Interviewer: What is the target, and where does the binder sit?

Designer: It is the growth inhibitor PemK from Rhodospirillales. An 85-residue helical minibinder lies across strands, loops and a helix, where arginines border a hydrophobic patch. All structures here are predicted, and the binding outcomes are computed from their interfaces rather than measured.

Interviewer: The target sequence is: MRIPDPKPGLVFRYAYTWKDQPSGTGKDRPPCLVVAIRGDGRETRVVIVPITHSPPAADVAAIEIPPAVKDRLGLDGDRSWIILTEANIDVWPSPDLRPIPGKPDHVAYGLLPLALTNRIREQIARAMREKRLRTLRRE

The binder's initial parent sequence is: QNFLSYAIDELLDLAKKYGMSDDFEQALFLAIFFDEKIFYSSLKATDNLSDSEVEFLIEFFDKIQSGKDTGEEIFKFLLDFLEKQ

Structure prediction before any mutation:
């Protein structure tokens, strides 16, 4: 299985742990986004946010992915939102990476546009300042 | 000059163990994971940090960005600050 180097904006399939369902690890395998990276050539940590088809509640910070971006990445045609109220922190590569359906050798869809990635990163920082971001460190 | 992942977890845990404010923990997280633009804009927007906390966080950010310190040295740098609080 080929695993690309991580970079901000990388969209990939991951067994994400939701803040409200921590015991449900591994059941949901959404597309996810790398928003930040720290480490060196030995060990790399990544900050991961999830992408969902569930329309977020009005008070949940989120960014909808434009349809043209979804087409370019090969995501499905349903509306999708990047959720900005929670994140997982994990190593890269992670044991929770999952192959893309129909592409057993690939875990990654591709990169978001740089401008969108930067907007998401700024909104994550804002969510932290407003105390609206929960993080969970993966084992 | 490797920054090991265990040091990141231990840095975040240490600040929480010493009961530092959410604003301090947030700034520490941003210093570790984000760039200068995001770190400084967030630091400027934060009202609940003392002058000594701000001075520490800026030096901490500089150490992280330079990559000249080991994880153990970064841990000791944080620990020394926290023990004086």

What do S5Q, I8D and F29W do together?

Designer: They are predicted to be strongly deleterious. In the parent sequence, Ser5 hydrogen-bonds to target Glu43, Ile8 rests against target Arg38 and Arg45, and Phe29 covers target Val47, Ile89 and Met128. This design cannot be placed reliably, so no single mutation can be blamed.

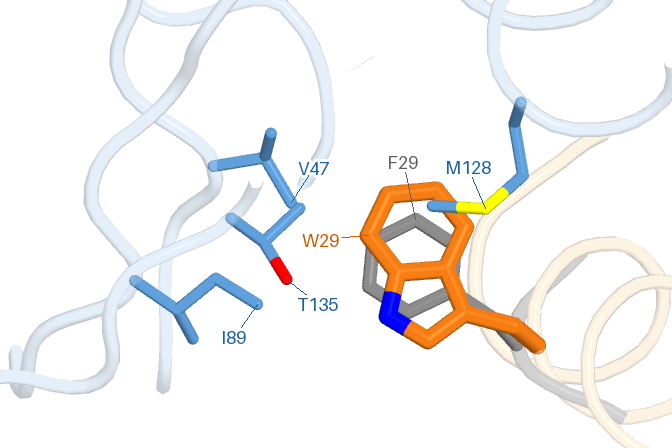
F29W, with the old side chain gray, the new one orange, and target Val47, Ile89, Met128 and Thr135 blue. Here and below, any dashes link polar atoms that lie close in one sampled model; the description keeps to bonds found in a majority of the models.

Interviewer: What about L4R?

Designer: The predicted effect is deleterious. Neither side chain makes steady target contact, but binder Asp9 loses its salt bridge to target Arg137. Added positive charge may suit this arginine-rich site poorly.

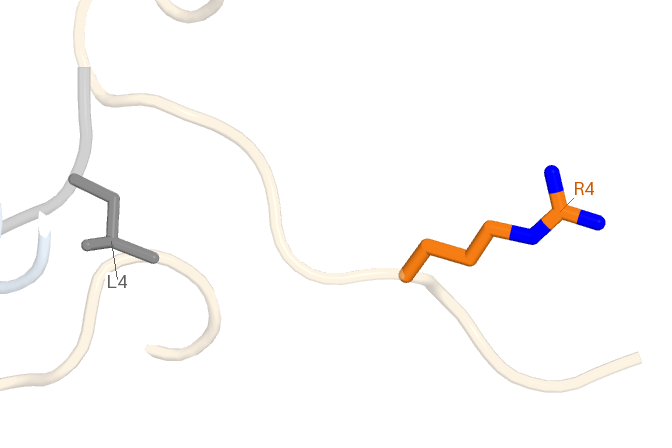
L4R, with the old binder overlaid on the new pose and no target residue near enough to draw.

Interviewer: And L12I?

Designer: It too is predicted to be deleterious. Binder Leu12 only grazes target Arg137, and isoleucine has no steady contact. Binder Asp9, Asp22 and Asp35 also lose interactions, suggesting that branching near the backbone disturbs helix packing.

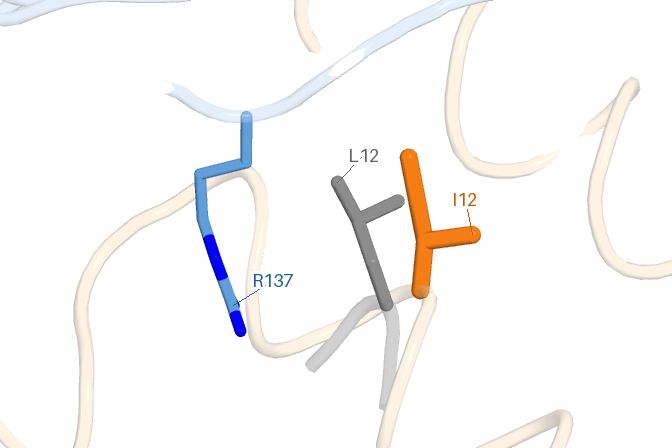
L12I beside target Arg137.

Interviewer: How do N2I, S5E and D9Q fare?

Designer: The prediction is strongly deleterious, with no dependable pose. Binder Asn2 hardly reaches the target, but Asp9 forms salt bridges with target Arg45 and Arg137, which glutamine cannot do. Binder Glu5 might also repel target Glu43.

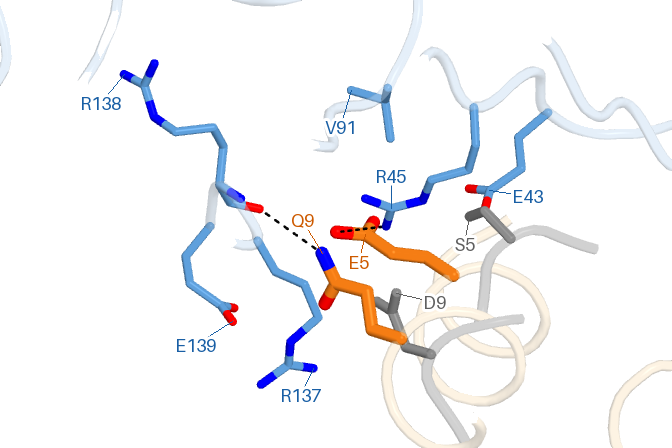
D9Q and S5E near target Glu43, Arg45 and Arg137.

Interviewer: What of D23A, I32T and Q65Y?

Designer: This set is also predicted to be highly deleterious. In the parent sequence, Asp23 pairs with target Lys131, while Ile32 lies against target Arg38 and Gln65 brushes it. Lost charge or hydrophobic packing could matter, but the new arrangement is too uncertain to tell.

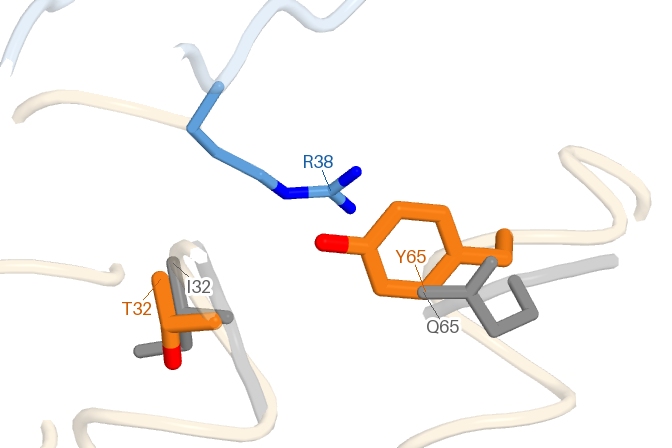
I32T and Q65Y around target Arg38.

Interviewer: And F33H?

Designer: By itself, it is predicted to be strongly deleterious. Binder Phe33 nestles against target Arg38, Arg45 and Val47, and with histidine no reliable complex emerges. The valine and the arginines' hydrocarbon stems probably favor a nonpolar ring over a smaller, polar one.

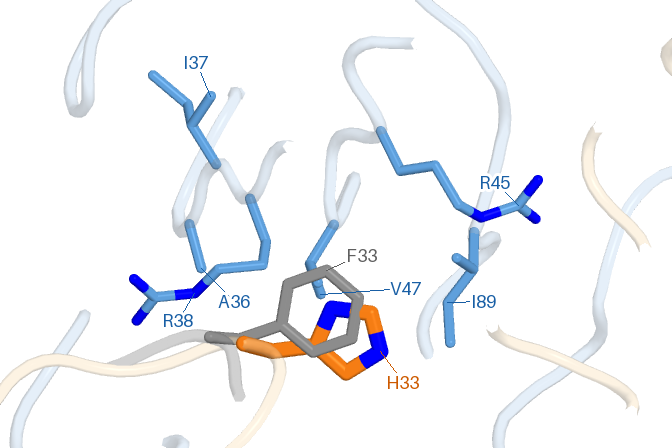
F33H among target Arg38, Arg45 and Val47.

Interviewer: What happens with S5G, D13H and Q26F?

Designer: Their computed effect is strongly deleterious. They remove side chains that hydrogen-bond to target Glu43, pair with target Arg137 and hydrogen-bond to the backbone of target Arg129, respectively. No trustworthy pose shows which loss matters.

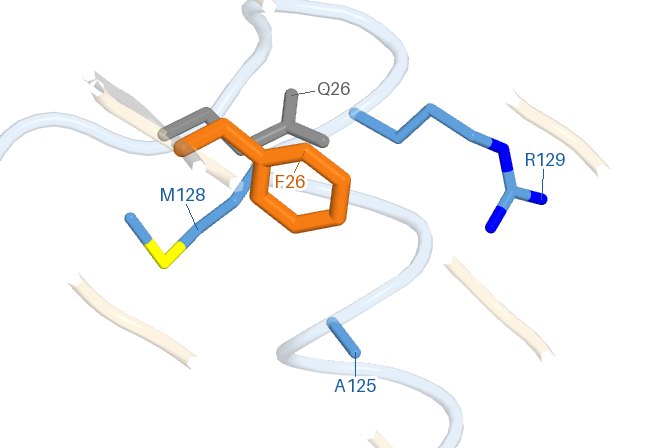
Q26F near target Ala125, Met128 and Arg129.

Interviewer: How about L4F, D9S and K37R?

Designer: Together they are predicted to be deleterious. Binder Phe4 skims target Asp40, and binder Arg37 preserves the salt bridge to target Glu122. Binder Ser9 hydrogen-bonds to target Arg137 but gives up aspartate's salt bridges, a plausible cost that this design does not isolate.

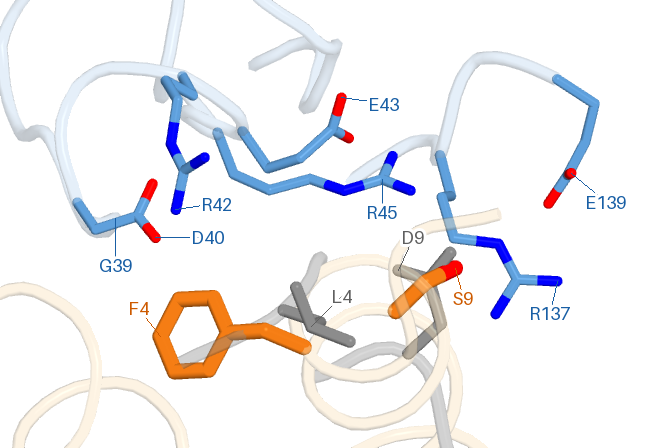
D9S and L4F with target Asp40, Arg45 and Arg137.

Interviewer: What does Q26S do?

Designer: It is predicted to be beneficial and enters the parent sequence. Binder Gln26 lies against target Met128 and Arg129, hydrogen-bonding to the latter's backbone; serine bonds to the Met128 backbone instead. A short polar side chain may fit better here, even though binder Phe33 and Ser42 lose some packing.

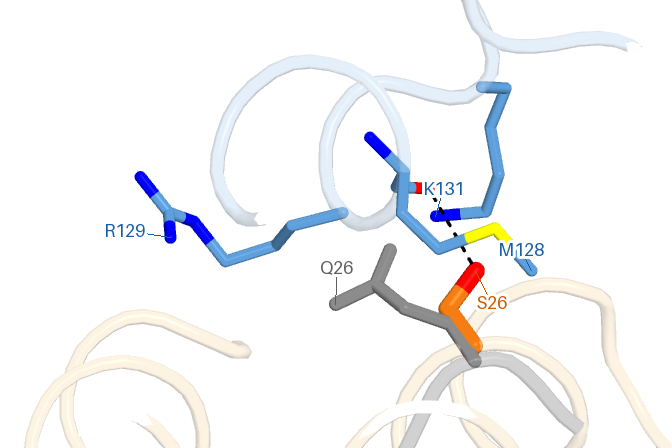
Q26S beside target Met128, Arg129 and Lys131.

Interviewer: And F29M, D35E and I38F?

Designer: That design is predicted to be strongly deleterious. Binder Met29 retains phenylalanine's contact with target Met128 but loses Thr135. Binder Glu35 keeps the salt bridge to target Arg121, while binder residue 38 shifts from that arginine to target Glu122 and Ala125. New packing appears elsewhere, apparently without compensating.

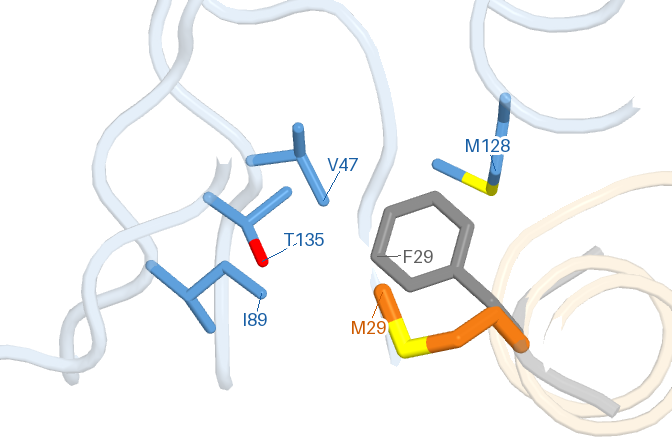
F29M facing target Val47, Ile89, Met128 and Thr135.

Interviewer: What about S42H?

Designer: A strongly deleterious effect is predicted. Binder Ser42 hydrogen-bonds to target Arg129 in this parent sequence, whereas histidine merely leans on it. Binder Leu30 also leaves target Met128, so the ring may crowd the interface.

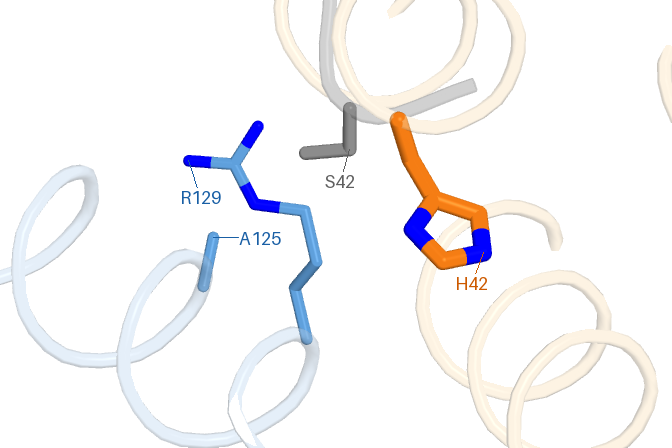
S42H near target Ala125 and Arg129.

Interviewer: How does A45K fare?

Designer: It is predicted to be neutral and is not kept. Like alanine, binder Lys45 touches target Arg129, but it brings like charges together. Packing and repulsion may roughly cancel.

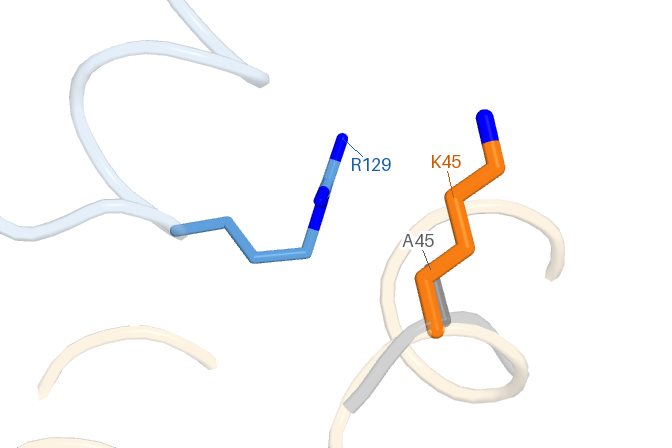
A45K beside target Arg129.

Interviewer: What of N2Y, D22H and A45E?

Designer: They are predicted to be strongly beneficial, and all join the parent sequence. Binder Glu45 adds a salt bridge to target Arg129. Binder His22 stays against target Lys131 and gains hydrogen bonds to the backbone of target Met128 and Arg129. Meanwhile, binder residue 2 leaves target Glu43, and binder Asp23 loses its salt bridge to Lys131. The new polar contacts plausibly explain the gain, but no mutation earns credit alone.

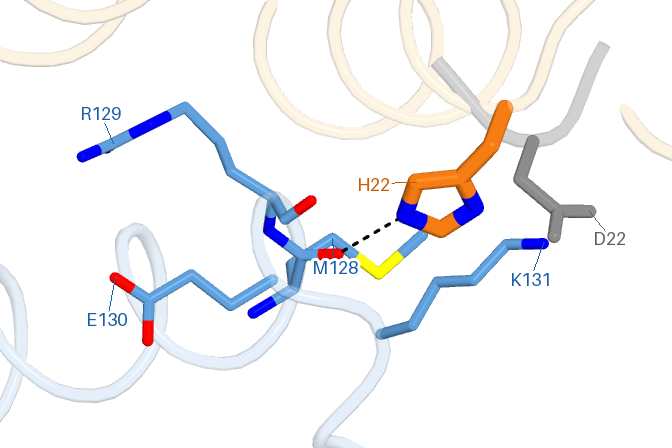
D22H near target Met128, Arg129 and Lys131.

Interviewer: And S5G by itself?

Designer: The prediction is deleterious. Binder Ser5 now hydrogen-bonds to target Asp40 and rests on target Glu43. Glycine makes only glancing contacts and may also loosen the helix.

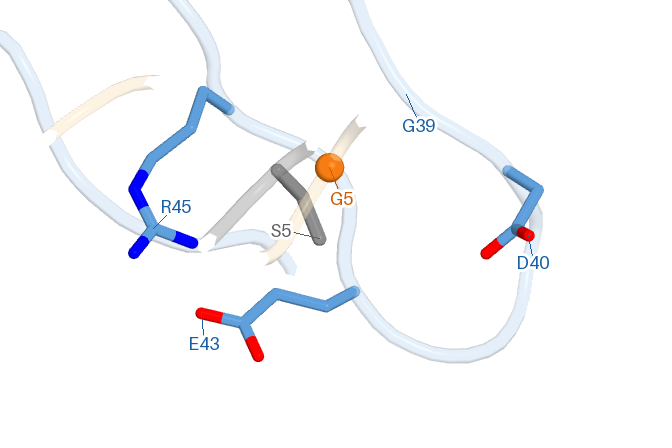
S5G with target Asp40, Glu43 and Arg45.

Interviewer: What does S42H do in this parent sequence?

Designer: Again it is predicted to be strongly deleterious. Both side chains touch target Arg129, but binder His22 loses its hydrogen bond to that residue's backbone, and binder Tyr6 and Ile64 lose packing. Serine has no hydrogen bond to the target to lose here, which makes bulk the likelier common cause.

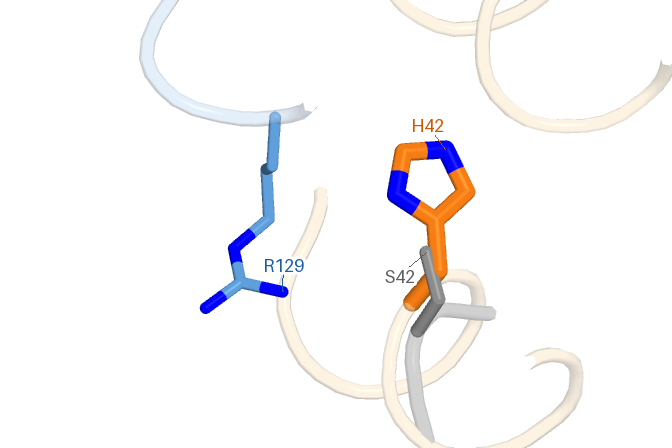
S42H beside target Arg129.

Interviewer: How about F3S, S5G and S42H together?

Designer: The combination is predicted to be highly deleterious. Binder Phe3's packing against target Asp40 and Arg42 disappears, as do binder Ser5's hydrogen bonds, while binder His42 still touches target Arg129. Since S5G and S42H are each unfavorable alone, the share of F3S is unclear.

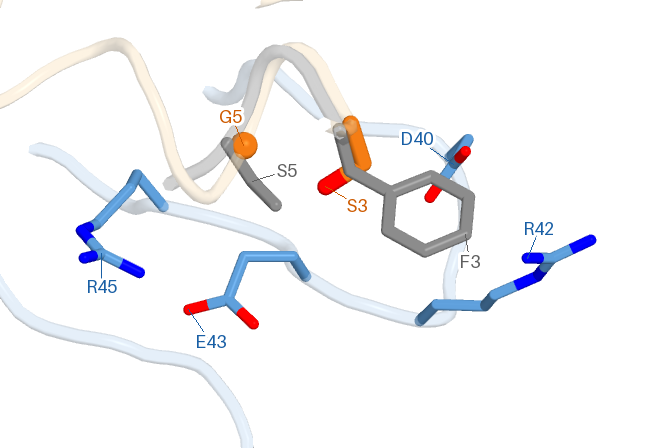
S5G and F3S near target Asp40, Arg42, Glu43 and Arg45.

Interviewer: Which design is best overall?

Designer: The one carrying N2Y, D22H, Q26S and A45E, whose confidently modelled interface ranks far above the starting one. Its sequence is: QYFLSYAIDELLDLAKKYGMSHDFESALFLAIFFDEKIFYSSLKETDNLSDSEVEFLIEFFDKIQSGKDTGEEIFKFLLDFLEKQ

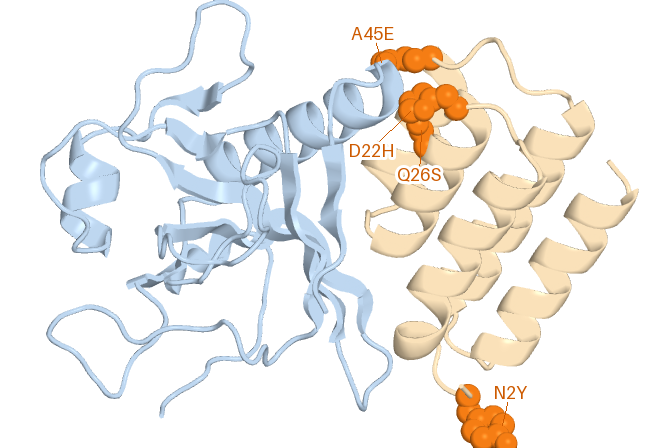
The final complex, with the target pale blue, the binder pale orange and the mutated side chains as orange spheres.

Interviewer: What does this target want from a binder?

Designer: The predictions favor a hydrophobic center ringed by acidic side chains. Binder Phe29 and Phe33 cover target Val47, Ile89 and Met128, with the clearest evidence for Phe33. Around them, binder Asp9, Asp13, Asp35 and Glu45 pair with target arginines, and binder His22 and Ser26 sit by target Met128, the histidine hydrogen-bonding to its backbone. Several of these roles rest only on combined mutations.

They also favor small, polar serine at binder positions 5, 26 and 42, and leucine at 4 and 12. They argue against histidine at binder position 33 or 42, glycine at 5, arginine at 4, isoleucine at 12 and, more tentatively, removing the charge at 9.